The target is an HxlR-type helix-turn-helix domain-containing protein from Bacteroidota, and the sequence used may be a single domain of it. The binding site spans helices, strands and loops, where arginines, lysines, asparagines and glutamines accompany a phenylalanine.

Target sequence: MRYIENPYDCPVTRAMSIFGGKWKPIILNCIGESSLRFGKLNQLMPAISNKVLSNELKELETLGLIERTAFKESSQRVEYTLSDSGKSLMPVLHEIANWGNSNQAKKIVTEMVK

The starting design is a helical minibinder of 93 residues: MSKMERNMARLMEQMQDLLEEMPSEEADELKRIMRKAFRRMREEGFDDLEDFLDDMWANHNKLDDEELEELDILTNHYQKLQRKLEEKRRRLQ

The two are predicted to dock like this:
């Protein structure tokens, strides 16, 4: 593709618009093949605020990458799982993580925080 | 005694050490927030504080700024308590 009129015609830009950012990849990885409550996700990510975590989970659910499962017991219990779409994204995130673990990527990030 | 009332009594007993460690003004504020939360739990049919907190965060866009701040305070202290109880359990193992 030599000419891109709409940025979202680029498949990479489209993908990054869906799961890009600091917390969405971390949340997806924390959930993995598990079924987790909000409180457990909060414990796994101590640097995230409750409000940010809640907003990110709502966005991920709206995007169809995670699902909420309600358990009907004496109280209203909710857990989060990856959807099929979320699971299909995990190999992509793993390849991004491989590059992020490179010495080159680590050096770039180190210079950014100076 | 209802399940909610039993869970409330246990939680208050577990919270005593944290409340005694903080300034009296902060402790009074947390007690007020907890009492308000327990009243709402009773009205909405929640038996467990963690289930209530999870629901409140899932619907936080319906809360005003004061309610959201109170929810955040309660959530953070509840998580602190849970970490302390887990640490104590490990030491007894």
């Amino acid at each position: 593709m030599r000419y891109i009129e709409n940025p979202y015609d680029c498949p990479v830009t489209r993908a990054m618009s869906i799961f890009g950012g600091k917390w969405k990849p971390i949340i997806l990885n924390c959930i993995g093949e598990s079924s987790l409550r909000f409180g457990k996700l909060n414990q796994l990510m101590p640097a995230i605020s409750n409000k940010v975590l809640s907003n990110e989970l709502k966005e991920l659910e709206t995007l169809g990458l995670i699902e909420r499962t309600a358990f009907k017991e004496s109280s209203q219990r909710v857990e989060y799982t990856l959807s099929d779409s979320g699971k299909s994204l995990m190999p992509v995130l793993h390849e991004i993580a491989n590059w992020g673990n490179s010495n080159q990527a680590k050096k770039i990030v180190t210079e950014m925080v100076k | 005694m209802s399940k909610m009332e039993r869970n409330m009594a246990r939680l208050m007993e577990q919270m005593q050490d944290l409340l005694e460690e903080m300034p009296s003004e902060e402790a009074d504020e947390l007690k007020r927030i907890m009492r308000k939360a327990f009243r709402r739990m009773r009205e909405e049919g929640f038996d467990d504080l963690e289930d209530f907190l999870d629901d409140m965060w899932a619907n936080h866009n319906k809360l005003d700024d004061e309610e959201l701040e109170e929810l955040d305070i309660l959530t953070n202290h509840y998580q602190k308590l849970q970490r302390k109880l887990e640490e104590k359990r490990r030491r007894l193992q």

All structures here are computed rather than measured, so read every effect on binding as a prediction.

At the start, binder helix 3 meets target residues including Arg37, Phe38 and Gln76, while helix 4 faces Gln43, Asn50 and Lys51. Every mutation is in the binder, and each variant is made from and compared with the template, the best design so far.

Describe the change in predicted affinity resulting from K3N, D54V and Q79L. Binder Lys3 in helix 1 has no steady target contact, Asp54 in helix 3 forms a salt bridge with target Arg37 and rests against Phe38, and Gln79 in helix 4 hydrogen-bonds to target Gln43.

Prediction: Predicted affinity falls sharply, and no reliable bound arrangement emerges. Replacing polar partners with hydrocarbon side chains is a plausible cause, though the mutations cannot be judged separately.

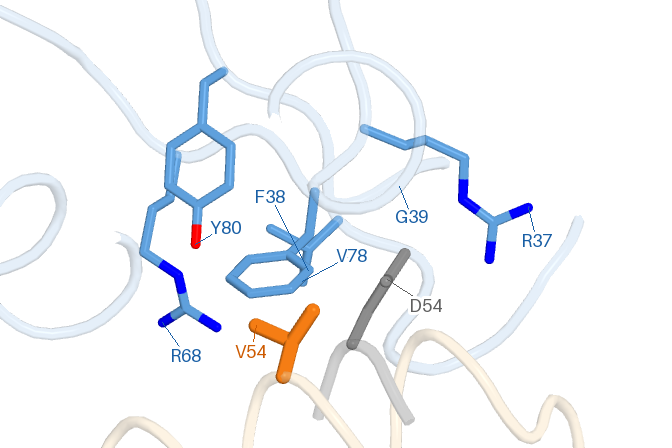
D54V, with the old side chain gray, the new one orange, and target residues including Arg37, Phe38 and Gly39 blue. Only one of the repeated predictions is pictured each time, with dashes for its possible hydrogen bonds; a bond that most other predictions lack is treated as absent in the text.

Is L53I affinity-enhancing, affinity-reducing or affinity-neutral? Binder Leu53 lies in helix 3 without consistently touching the target.

Prediction: Affinity-neutral in the model, so the template stays. Isoleucine also finds no target partner, and the exchange probably preserves whatever hydrophobic role leucine has within the binder.

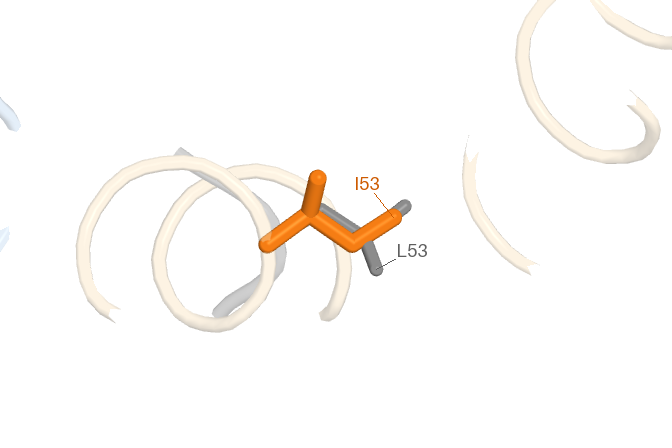
L53I, with no target residue near enough to draw.

Are E50Q and T75V together likely to strengthen binding? Binder Glu50 in helix 3 lies against target Arg37, and Thr75 in helix 4 against target Asn50.

Prediction: No, they are expected to weaken it greatly. The binder can no longer be placed with confidence. Losing a negative charge near arginine, a hydroxyl near asparagine, or both may be responsible.

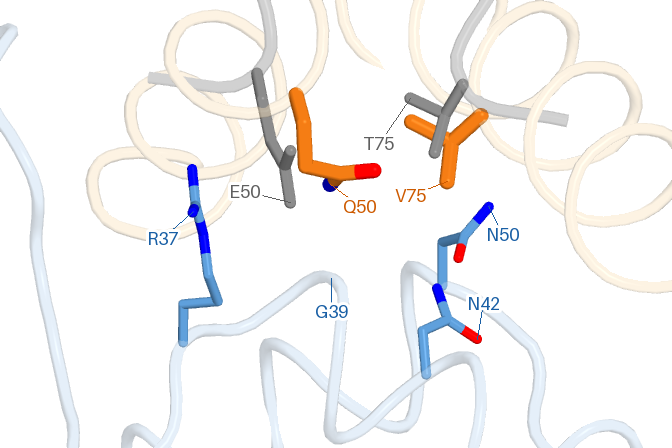
E50Q and T75V with target Arg37, Gly39, Asn42 and Asn50.

Evaluate the effect of H60P on affinity. Binder His60, in the loop between helices 3 and 4, contacts target Lys51 and hydrogen-bonds to Asn55.

Prediction: Computed affinity increases, and H60P enters the template. Pro60 only grazes target Ser54, so its contacts do not explain the gain. Proline restricts the backbone and may hold the loop in a favorable shape.

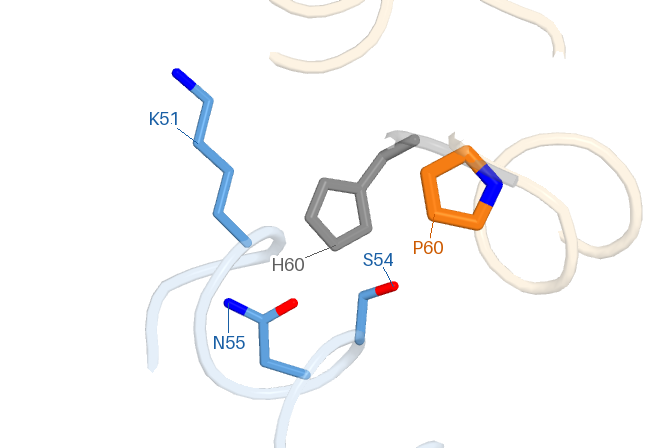
H60P with target Lys51, Ser54 and Asn55.

Does the D72A variant outperform the template in binding? Binder Asp72 in helix 4 hydrogen-bonds to target Asn50.

Prediction: No, it is predicted to underperform by a wide margin. Ala72 hardly reaches Asn50, and binder Gln79 loses its hydrogen bond to target Gln43. A methyl side chain cannot accept a hydrogen bond, and the additional loss suggests that aspartate helps position helix 4.

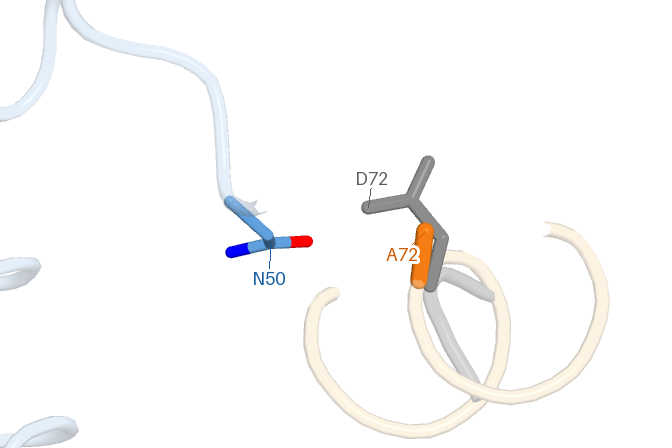
D72A beside target Asn50.

Would a variant with N59R and Q79N keep, gain or lose binding? In the template, loop residue Asn59 hydrogen-bonds to target Arg68, and Gln79 to target Gln43.

Prediction: It is expected to lose some binding. Arg59 has no steady partner and Asn79 merely brushes target Asn42 and Asn50, although binder Glu69 gains a salt bridge with target Lys51. Repulsion between the arginines or the shorter reach of asparagine could account for the decline.

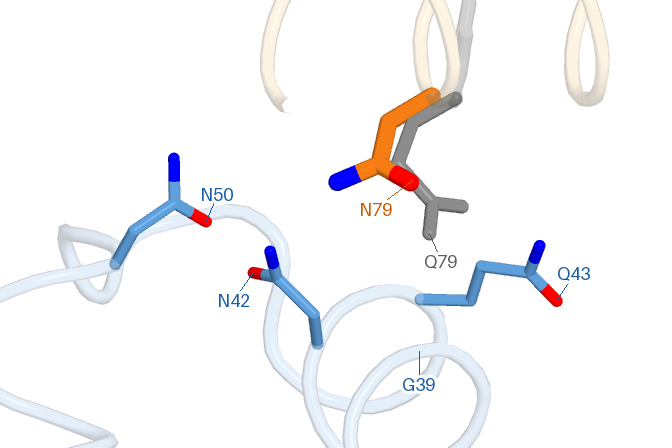
Q79N with target Gly39, Asn42, Gln43 and Asn50.

How does predicted affinity change with N61D? Binder Asn61 sits in the loop after helix 3 and has no lasting target contact.

Prediction: Predicted affinity holds steady, and the template is unchanged. Asp61 likewise engages nothing, so its charge is probably too far from a partner to matter much.

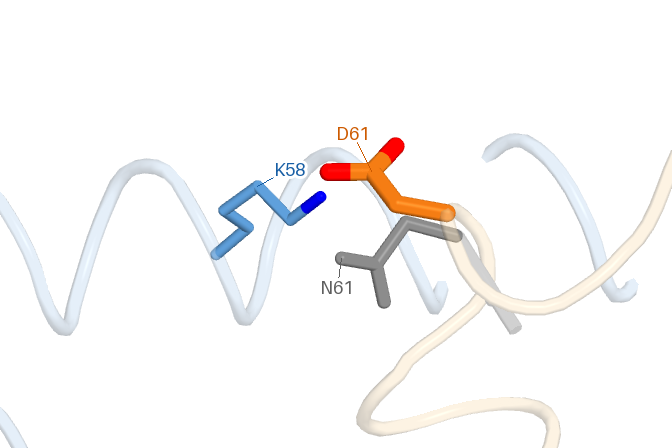
N61D with target Lys58.

Categorise Q79Y as affinity-enhancing, affinity-reducing or affinity-neutral. Binder Gln79 hydrogen-bonds to target Gln43.

Prediction: Affinity-reducing, as modelled. Tyr79 lies against target Gly39 and Gln43 without that hydrogen bond, and binder Asp54 loses contact with target Phe38. The ring's packing apparently fails to repay these losses.

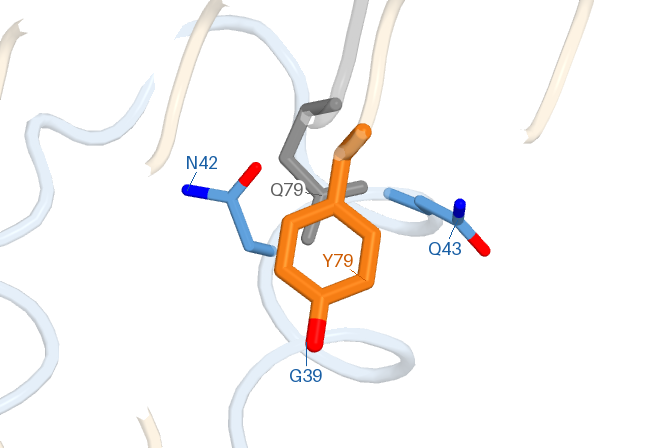
Q79Y with target Gly39, Asn42 and Gln43.

Is the combination of K31A, A58D and N76E likely to strengthen binding? Binder Lys31 in helix 2 has no regular target partner, Ala58 in helix 3 hydrogen-bonds through its backbone to target Arg68, and Asn76 in helix 4 hydrogen-bonds to target Asn50.

Prediction: No, predicted binding is far weaker, with no dependable model of the complex. A longer, charged side chain at position 76 may fit poorly against Asn50, but the other mutations could contribute.

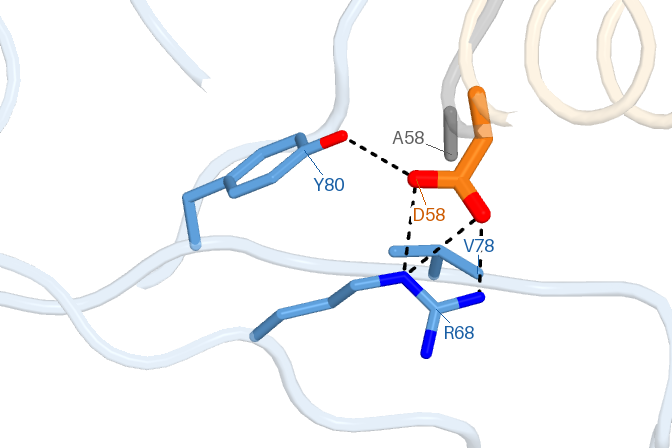
A58D with target Arg68, Val78 and Tyr80.

Evaluate the effect of D48W and N76Q on affinity. Binder loop residue Asp48 lightly touches target Arg37, while Asn76 hydrogen-bonds to target Asn50.

Prediction: Computed affinity decreases greatly. Trp48 only skims target Gln76, and the binder's new Gln76 scarcely meets Asn50. Binder Gln79 switches its hydrogen bond from target Gln43 to Asn42. Glutamine's extra carbon may misplace the amide at position 76, though the bulky tryptophan cannot be excluded as a cause.

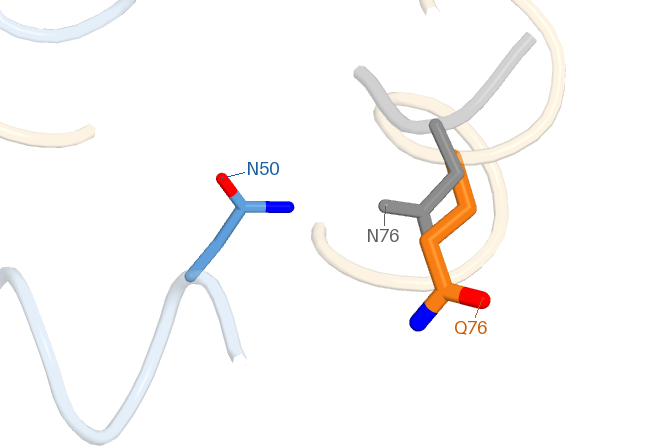
N76Q beside target Asn50.

Is it fair to say that the D54Q variant outperforms the template? Binder Asp54 forms a salt bridge with target Arg37, contacts Phe38 and hydrogen-bonds to the backbone of Gly39.

Prediction: No, it underperforms severely in the model, and no convincing placement is found. This mutation stands alone, which suggests that a short, negatively charged side chain is important for engaging both the arginine and the nearby backbone.

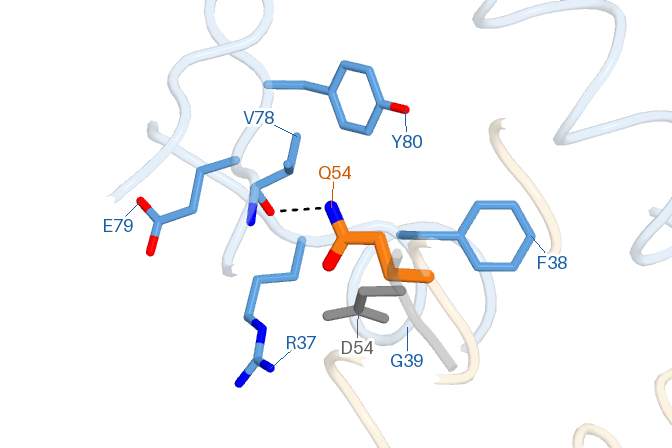
D54Q with target residues including Arg37, Phe38 and Gly39.

Should a variant with F46D and T75D keep, gain or lose binding? Binder loop residue Phe46 rests on target Ser75 and Gln76, and binder Thr75 on target Asn50.

Prediction: A large loss of binding is expected, and the bound geometry is too uncertain to assign contacts. Both mutations put charge where neutral side chains pack, possibly at a cost in shedding water, but their effects are not separable.

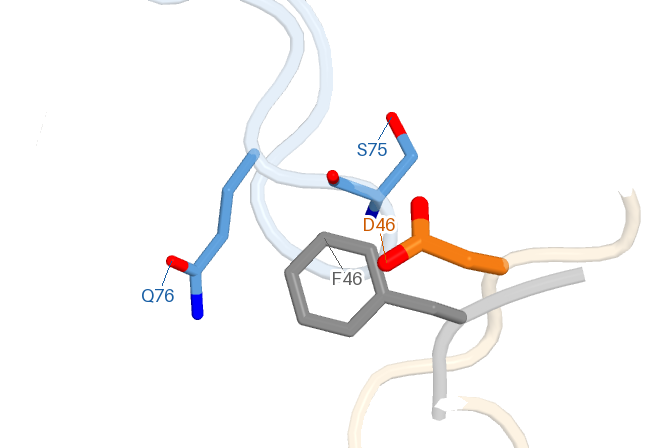
F46D with target Ser75 and Gln76.

Describe the change in predicted affinity from R35K and D55V. Neither binder Arg35 in helix 2 nor Asp55 in helix 3 makes a steady target contact.

Prediction: Predicted affinity rises, and both mutations join the template. Lys35 stays out of the interface, while Val55 settles against target Gln76. Binder Asn59 loses its hydrogen bond to target Arg68. The added packing is a plausible source of the gain, though neither mutation is tested alone.

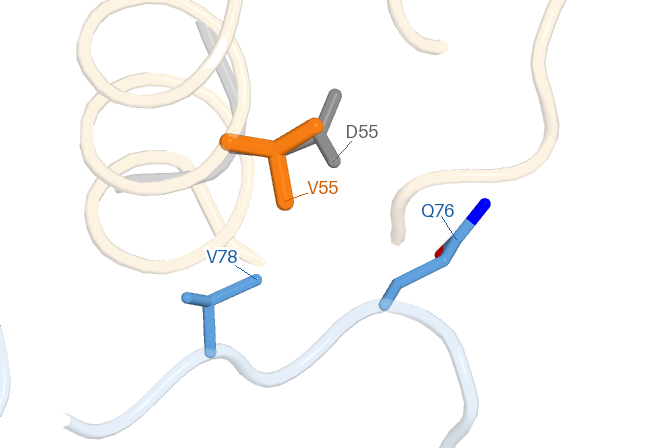
D55V with target Gln76 and Val78.

Are D48H, D51Y and N61D together affinity-enhancing, affinity-reducing or affinity-neutral? Binder Asp48 grazes target Arg37, Asp51 in helix 3 forms a salt bridge with that arginine, and Asn61 has no steady partner.

Prediction: Affinity-enhancing in the model, and all three are carried forward. Tyr51 lies against target Arg37 and Gln76 and hydrogen-bonds to Arg77, while His48 and Asp61 make no lasting contacts. Tyrosine's broad ring and polar hydroxyl may more than replace the salt bridge, but the gain belongs to the combination.

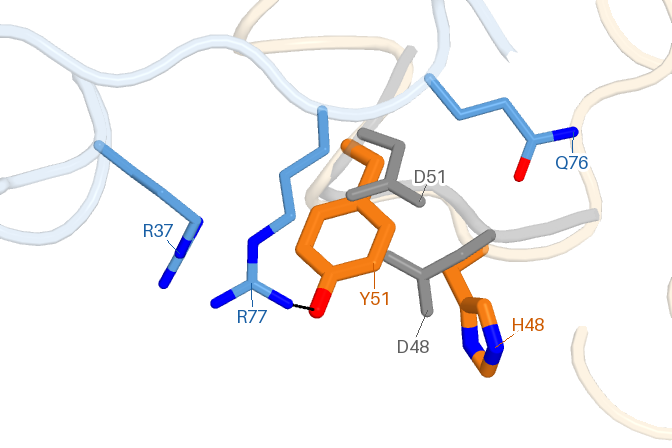
D51Y and D48H with target Arg37, Gln76 and Arg77.

Is Q79Y likely to strengthen binding on this template? Binder Gln79 now rests against target Asn42.

Prediction: No, it is predicted to be about neutral, and glutamine stays. Tyr79 again contacts target Gly39 and Gln43. The earlier penalty may disappear because this template has no hydrogen bond from Gln79 to give up.

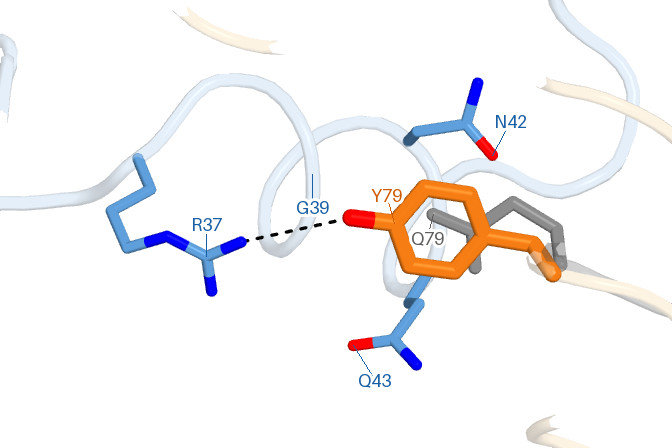
Q79Y with target Arg37, Gly39, Asn42 and Gln43.

Evaluate the effect of W57Q on affinity. Binder Trp57 in helix 3 nestles against target Phe38, Asn50, Lys51 and Ser54, and its backbone hydrogen-bonds to Ser54.

Prediction: Modelled affinity decreases steeply. Gln57 touches Phe38 and hydrogen-bonds to Asn50, but the binder shifts. Its Asp47 gains a hydrogen bond to target Ser75 and its Ala58 meets Phe38, while its Val55, Ala58 and Glu69 lose their links to target Gln76, Arg68 and Lys51, respectively. The large indole ring probably seats the binder in a way glutamine cannot.

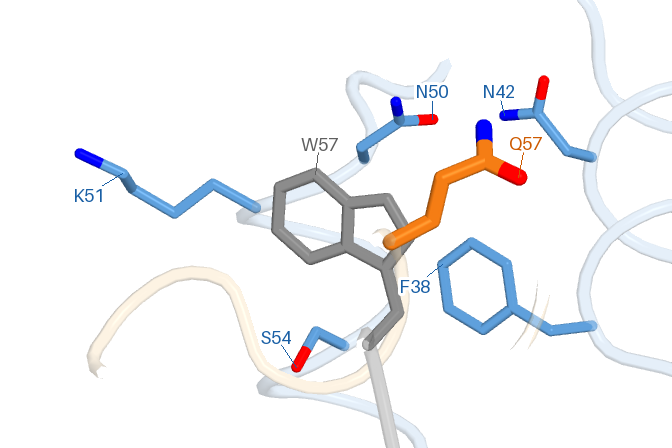
W57Q with target Phe38, Asn42, Asn50, Lys51 and Ser54.

Does a variant with E50Q and A58D outperform the template? Binder Glu50 now only brushes target Arg37, and the Ala58 backbone hydrogen-bonds to target Arg68.

Prediction: No, it is expected to underperform. Gln50 hydrogen-bonds to Arg37, and Asp58 forms a salt bridge with Arg68, contacts target Val78 and hydrogen-bonds to Tyr80. Binder Tyr51, however, loses its hydrogen bond to target Arg77. The contacts do not readily explain the decline, although that loss or the cost of burying a charge may outweigh the additions.

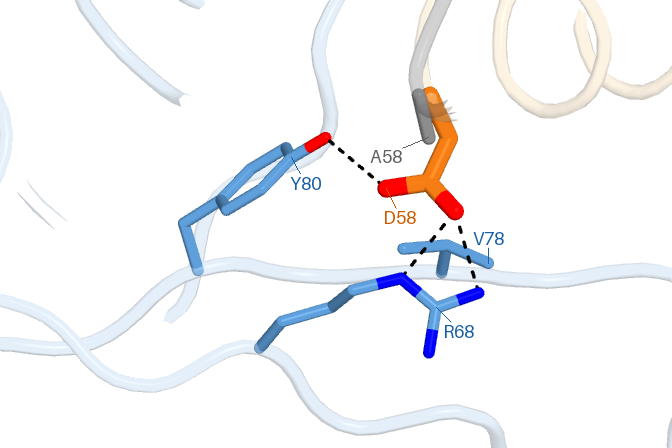
A58D beside target Arg68, Val78 and Tyr80.

Would a variant with L19M and D64S keep, gain or lose binding? Binder Leu19 in helix 1 and Asp64 in the loop before helix 4 both lack steady target contacts.

Prediction: It is expected to keep about the same binding, and the template stands. Neither Met19 nor Ser64 engages the target, which probably explains the tolerance.

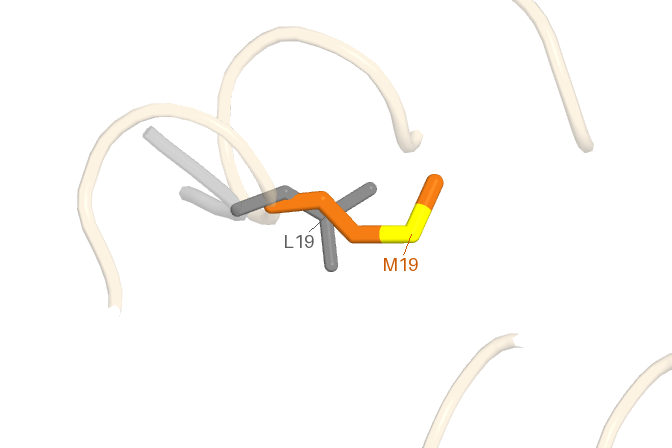
L19M, with no target residue close enough to show.

The best design overall carries R35K, D48H, D51Y, D55V, H60P and N61D. It has a confidently modelled interface and is predicted to bind far better than the starting design.

Final sequence: MSKMERNMARLMEQMQDLLEEMPSEEADELKRIMKKAFRRMREEGFDHLEYFLDVMWANPDKLDDEELEELDILTNHYQKLQRKLEEKRRRLQ

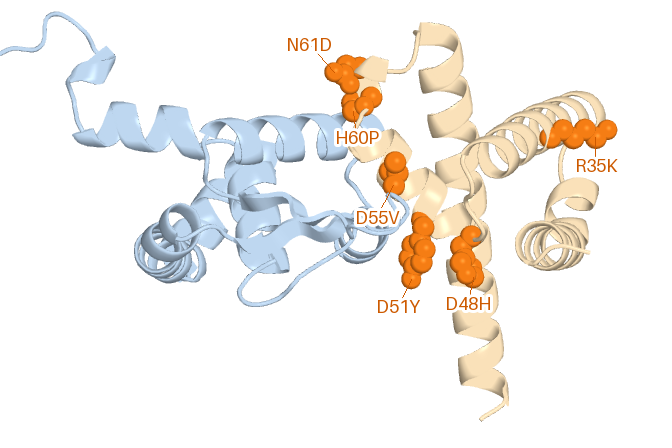
The final complex, with the target pale blue, the binder pale orange, and side chains that differ from the start as orange spheres.

Against this target, the predictions favor a binder whose helix 3 offers a large aromatic side chain, Trp57, to target Phe38, Asn50, Lys51 and Ser54, and a short acidic one, Asp54, to target Arg37 and the Gly39 backbone. On helix 4, they favor Asp72 as a hydrogen-bond acceptor for target Asn50. Binder Thr75 and Asn76 appear to suit the same asparagine as small, neutral polar groups, though that evidence comes from combined mutations. Binder Leu68 and Glu69 meet target Lys51 but are untested.

The predictions also favor proline at binder position 60 and, as parts of combinations, Tyr51 and Val55 packing against the target loop at Gln76. No tested replacement improves on binder Gln79. They disfavor exchanging Trp57 for a smaller polar residue, neutralizing Asp54 and disturbing the groups around target Asn50. Variants altered only away from the interface change little, and extra polar contacts do not guarantee higher predicted affinity.